Q: The target is 3-hydroxybutyryl-CoA dehydrogenase from Lactobacillaceae, with this sequence: MSQSKTDKDLPKMFEKYSREIGMVPLLVNKEQPGYILNSLLVPFVTVGIQLWVKGISDPKTIDKTWMIATGSPMGPFGFIDMIGLRTVYEINKMSNDPTSQKAAELLKKMIDNGEIGVESGKGFYTYPNPDFKKADFLK

The starting minibinder is: SKEVEEKKESIKKQMREALEKGDVVEAKKVLNAAKRLVVDNEDYNPEKRTRFLLQVFFYEEMVRKLLNQ

A: All structures and binding effects here come from computation, not measurement.

Q: What does L53T+F57M+F58I do to the binder?

A: The mutant scores below the starting design, which remains the incumbent. In the binder's third helix, positions 53 and 57 both leave target Leu27, and Met57 meets target Leu37 instead. Ile58 keeps target Ile83, Thr87 and Ile91 but loses the phenyl ring's reach to Leu41, Val42 and Val45. Reduced hydrophobic coverage may be the cost.

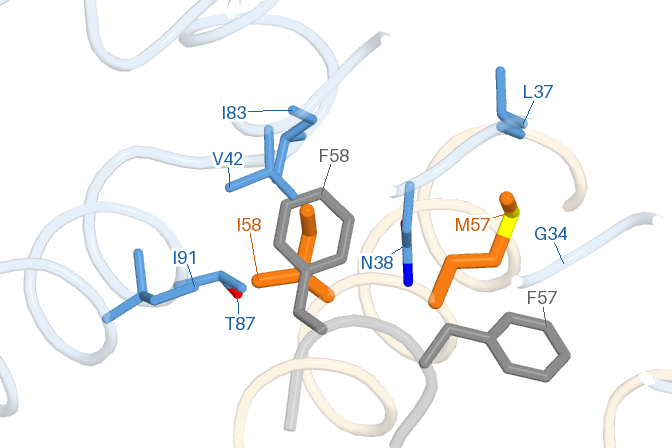
F58I and F57M near target Leu37, Asn38, Ile83 and Ile91, with old side chains gray, new ones orange and target residues blue. The close-ups each come from a single predicted structure, whose polar contacts are dashed; the text goes by what most predictions agree on, which may be fewer bonds.

Q: What about K35F+F57I?

A: The modelled interaction gets weaker. The binder shifts, its position 35 trading target Leu27 for Phe14. Binder Ile57 lies against target Met23, Leu37 and Asn38, but lacks the backbone hydrogen bond that Phe57 makes to Asn38, which may contribute.

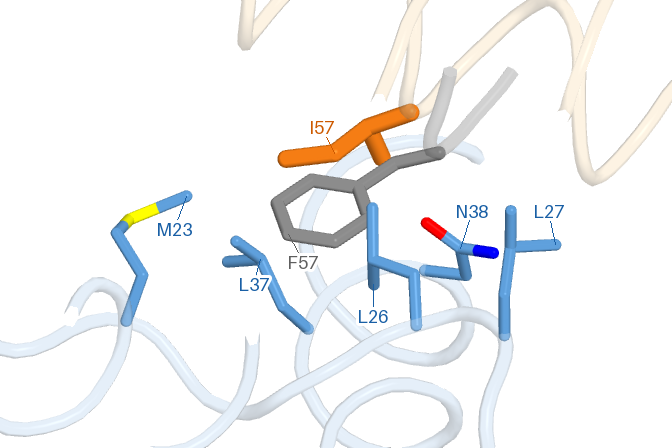
F57I with target Met23, Leu27, Leu37 and Asn38.

Q: How does E47R+M62N fare?

A: It is predicted to be very damaging, and no reliable binding arrangement emerges. Binder Glu47 has no stable partner on the target, whereas Met62 rests on target Glu90, Ile91 and Met94. A short, polar asparagine probably covers that largely greasy patch poorly, though the swaps aren't separated.

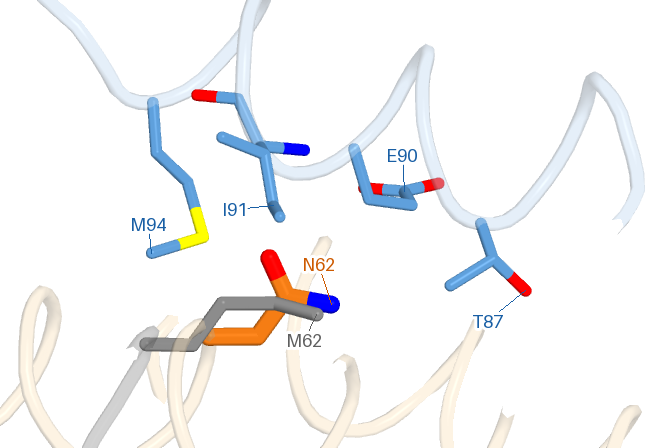
M62N beside target Thr87, Glu90, Ile91 and Met94.

Q: And E9R+R51H?

A: This scores far below the incumbent, with the binder's placement uncertain. Replacing binder Glu9 might ease repulsion from target Glu119, but histidine may be too short to replace binder Arg51 against target Met82 and Val118.

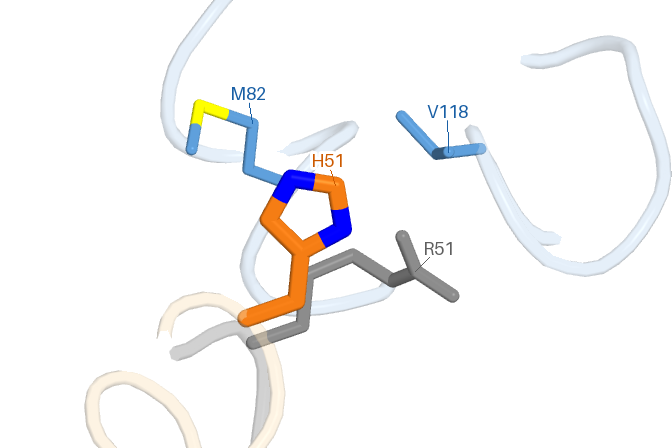
R51H with target Met82 and Val118.

Q: What happens with R16N+T50K?

A: It is expected to reduce affinity. Binder Asn16 only grazes target Glu90, which the longer arginine leans on. Lys50 gains contact with target Ile21 and Met82, but the binder moves and its Lys35 leaves target Leu27. A charge beside hydrophobic residues may be a poor exchange for those losses.

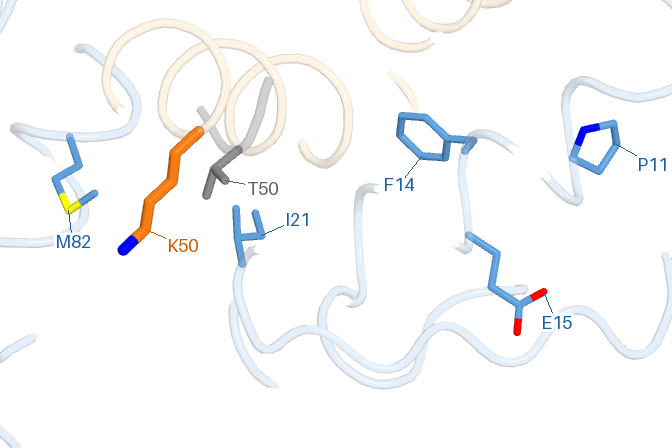
T50K near target Phe14, Ile21 and Met82.

Q: What comes of P46K+F57H+F58W?

A: It is a much poorer predicted binder, with no dependable model of the complex. Binder Pro46 has no lasting target contact, but the two phenylalanines span a broad surface including target Leu27, Leu41, Val42 and Ile83. Histidine may be too polar there, or tryptophan too bulky.

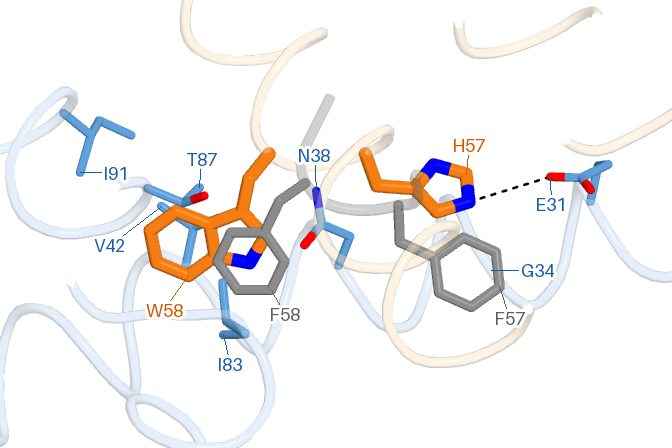
F58W and F57H among target Asn38, Val42, Ile83 and Ile91.

Q: How about L53T+Q55K?

A: This mutant scores above the starting design and becomes the incumbent. Binder Lys55 keeps glutamine's hydrogen bond to the backbone of target Ile83, and adds both packing and a hydrogen bond with target Thr87. The binder repositions: its Lys65 reaches target Met94, its positions 35 and 53 release target Leu27, and its Leu54 leaves target Ile83. Lysine's longer reach plausibly helps, although neither swap appears alone.

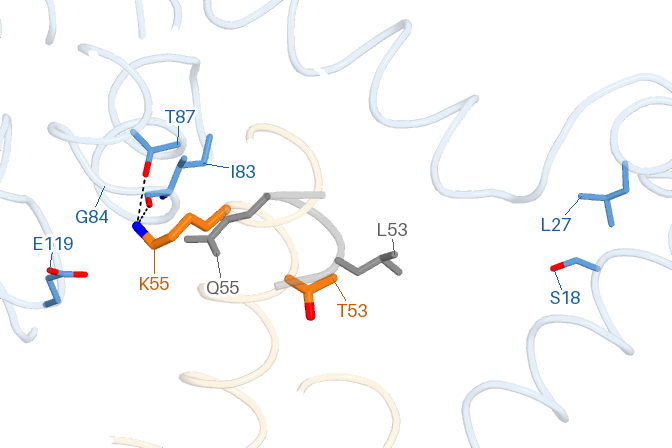
Q55K and L53T with target Leu27, Ile83, Gly84 and Thr87.

Q: From there, what does R51D+E61I do?

A: The modelled interaction gets far weaker, and the binder can't be placed with confidence. Aspartate lacks the long chain that binder Arg51 lays on target Met82 and Val118, and reverses its charge. Binder Glu61 touches target Val42 and Ile91, so its replacement could matter too.

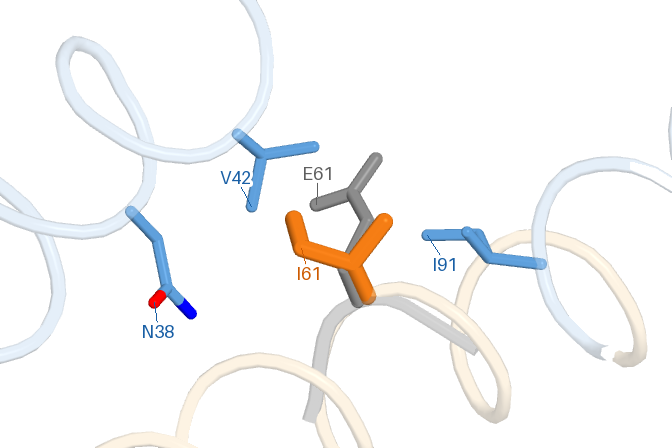
E61I, overlaid on the incumbent's pose, near target Asn38, Val42 and Ile91.

Q: And L54E+K55E+F57I?

A: These swaps are expected to reduce affinity sharply, and the new contacts are unclear. Binder Leu54 normally sits on target Met82, an unpromising neighbour for a charge. At binder position 55, glutamate cannot donate lysine's hydrogen bond to the target backbone. Losing the Phe57 ring, which lies against target Leu37 and Asn38, may add to the cost.

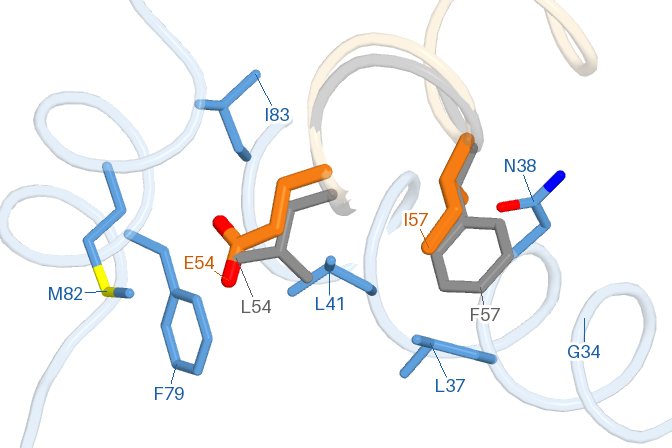
F57I and L54E, overlaid on the incumbent's pose, with target Leu37, Asn38, Met82 and Ile83.

Q: Where does E42N+R51E+K55F land?

A: It scores far below the incumbent, without a trustworthy bound structure. Binder Glu42 is a loop residue with no regular target contact, so suspicion falls on the other swaps. One reverses the charge beside target Met82 and Val118; the other removes the side-chain donor for target Ile83 and Thr87.

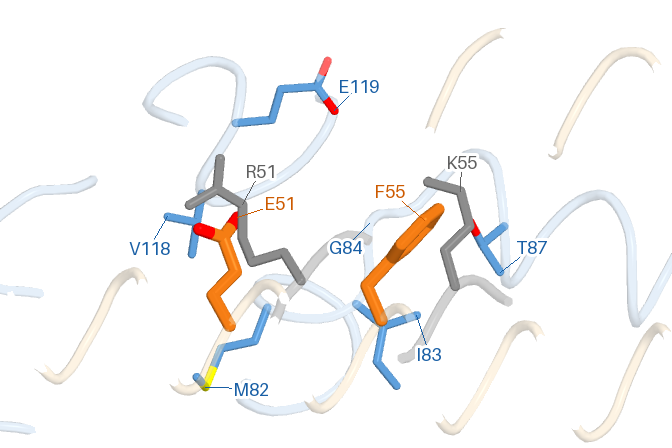
K55F and R51E near target Met82, Ile83, Thr87 and Val118.

Q: What is the effect of D40S+M62E?

A: The pair is predicted to be severely damaging, leaving the binding geometry unresolved. Binder Asp40 doesn't consistently touch the target, while Met62 now covers target Thr87, Glu90, Ile91 and Met94. Glutamate would put a charge on that patch, next to the like-charged Glu90, which seems the likelier problem.

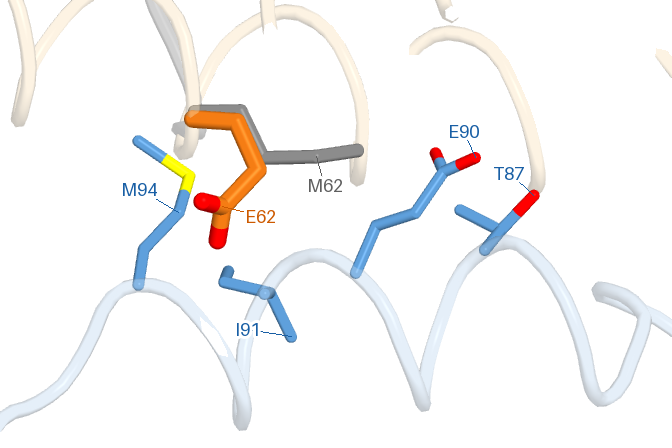
M62E, overlaid on the incumbent's pose, beside target Thr87, Glu90, Ile91 and Met94.

Q: What about L19K+D43N?

A: It is predicted to be tolerated, about level with the incumbent, which stays. Binder Leu19 only brushes target Glu90, whereas Lys19 forms a salt bridge with it and contacts target Met94. However, binder Phe58 and Lys65 both lose target Ile91, perhaps cancelling the gain. Binder loop position 43 stays uninvolved.

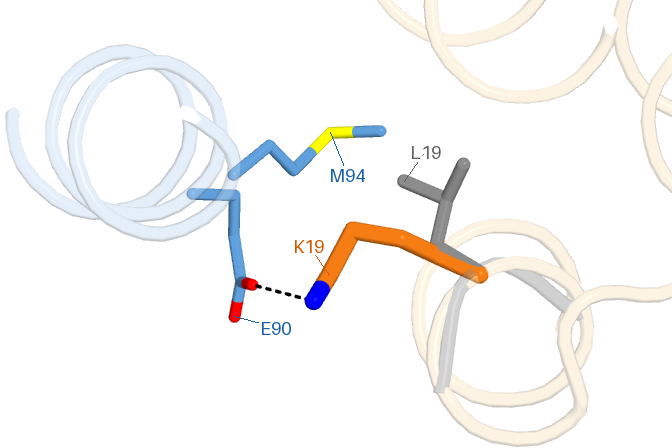
L19K with target Glu90 and Met94, the old binder overlaid on the new pose.

Q: How does R16H+D40W+K55I compare?

A: It is a far poorer predicted binder. Its His16 gains a hydrogen bond to target Glu90, its Trp40 skims target Leu10, and its Leu54 regains target Ile83. But Ile55 merely rests on Ile83, giving up the hydrogen bonds to that residue and target Thr87, and binder Lys12 loses its salt bridge with target Glu119. Those polar losses apparently outweigh the additions.

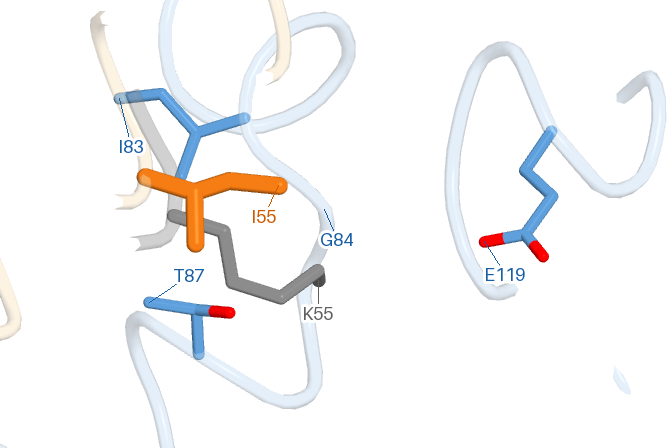
K55I near target Ile83, Gly84, Thr87 and Glu119.

Q: And V39K+F57M+F58I?

A: This combination is expected to enhance affinity and becomes the incumbent. As the binder shifts, its flexible Met57 keeps target Leu37 and Asn38, backbone hydrogen bond included, and picks up Leu41. Binder Ile58 narrows its contacts to target Ile83, Thr87 and Ile91, binder Glu60 loses a hydrogen bond to Asn38, and binder position 39 still has no steady partner.

The same swaps at 57 and 58 appear in the first mutant, which scores below the start. This design differs from that one only by Q55K and V39K, so context seems to matter, but the contacts don't fully explain the gain.

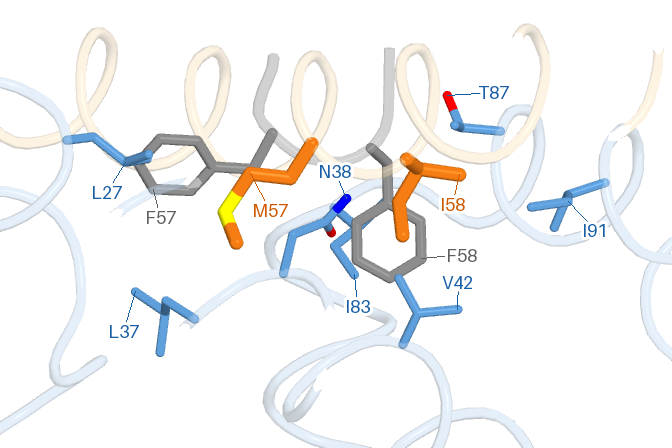
F58I and F57M with target Leu37, Asn38, Ile83, Thr87 and Ile91.

Q: What does K12H+T50M+E61F give?

A: The modelled interaction gets much weaker, with no convincing bound arrangement. Mostly neutral histidine is unlikely to preserve binder Lys12's salt bridge with target Glu119, and a ring replacing binder Glu61 may crowd target Val42 and Ile91. Binder Thr50 hardly reaches target Ile21 and Met82, and methionine's effect there is unknown.

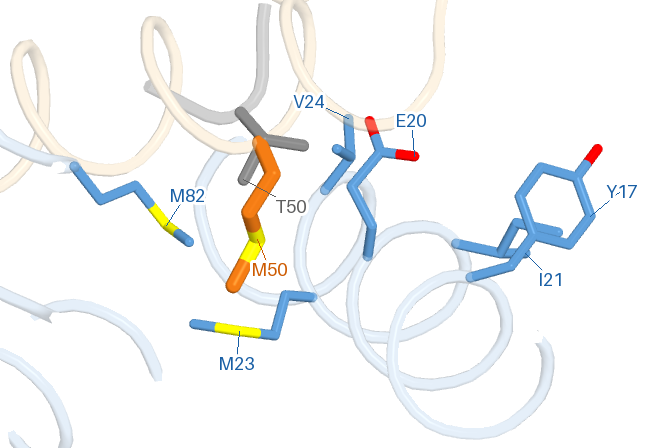
T50M near target Tyr17, Ile21, Val24 and Met82.

Q: How about V25A+E42P?

A: It scores about the same as the incumbent and isn't carried forward. Neither binder position engages the target consistently, before or after. Binder Leu54 picks up target Phe79, with no evident benefit.

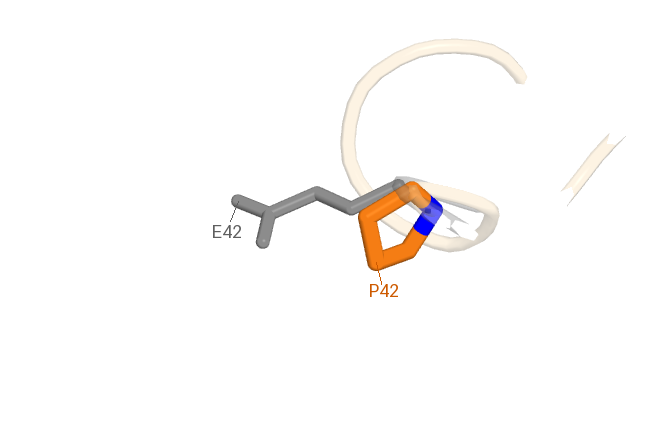
E42P, with no target residue near enough to be drawn.

Q: What happens with L19I+E42P+T50L?

A: It is predicted to be advantageous and takes over as the incumbent. Binder Leu50 settles against target Met82, which threonine only grazes. Ile19 keeps leucine's contact with target Met94, and Pro42 remains outside the interface. Better hydrophobic packing at position 50 is a reasonable explanation, but no mutant isolates it.

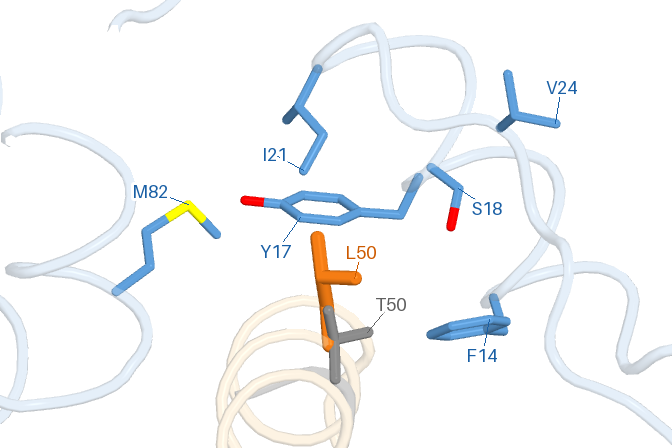
T50L among target Phe14, Tyr17, Ile21 and Met82.

Q: And R51K+K55E+M62E?

A: This is expected to reduce affinity greatly, and the binder's position becomes uncertain. Lysine preserves the charge of binder Arg51, though not its shape. The glutamates seem more disruptive: one removes the donor for target Ile83 and Thr87, and the other brings negative charge toward target Glu90 in place of methionine's packing.

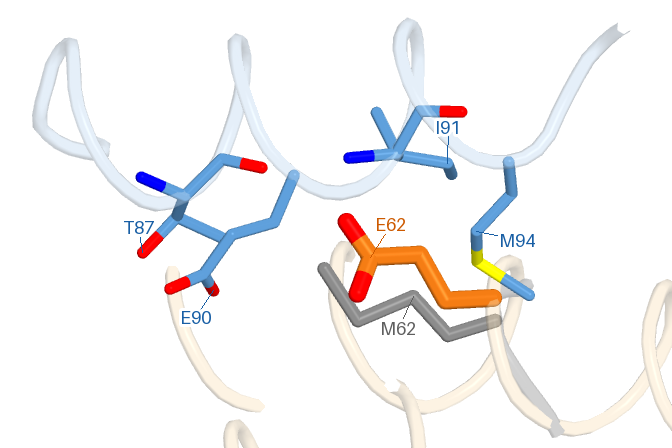
M62E, overlaid on the incumbent's pose, with target Thr87, Glu90, Ile91 and Met94.

Q: Which design comes out best overall?

A: The one carrying L19I+V39K+E42P+T50L+L53T+Q55K+F57M+F58I scores far above the start, and its interface is predicted with confidence. Its sequence is: SKEVEEKKESIKKQMREAIEKGDVVEAKKVLNAAKRLVKDNPDYNPEKRLRFTLKVMIYEEMVRKLLNQ

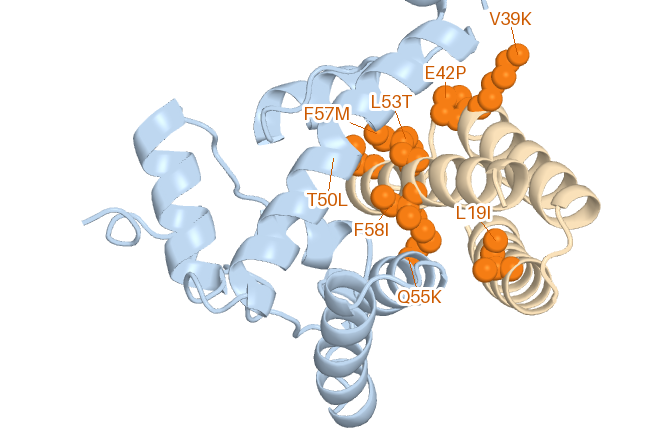
The whole final complex, with the target pale blue, the binder pale orange and side chains that differ from the start as orange spheres.

Q: What does this target want from a binder?

A: The predictions favor a third helix presenting leucine, isoleucine and methionine to a largely hydrophobic surface. Binder Leu50 and Leu54 cover target Met82; Met57 lies along target Leu37, Asn38 and Leu41; Ile58 meets target Ile83, Thr87 and Ile91; and Met62 extends to target Glu90 and Met94. Binder Ile19 and Leu66 also contact Met94.

They also favor long, charged side chains around that core. Binder Lys55 hydrogen-bonds to target Thr87 and the Ile83 backbone, Arg51 lies on target Met82 and Val118, and Lys12 pairs with target Glu119. In the final model, binder Glu61 contacts target Val42 and Ile91, while binder Glu60 and Lys65 hydrogen-bond to target Asn38 and Ser95, respectively.

The predictions disfavor mutants that replace binder Arg51 or Glu61, put asparagine or glutamate at 62, or remove the hydrogen-bond donor at 55. Because every swap comes with others, these preferences are inferences, and the choice of methionine and isoleucine over phenylalanines at 57 and 58 appears to depend on the rest of the binder.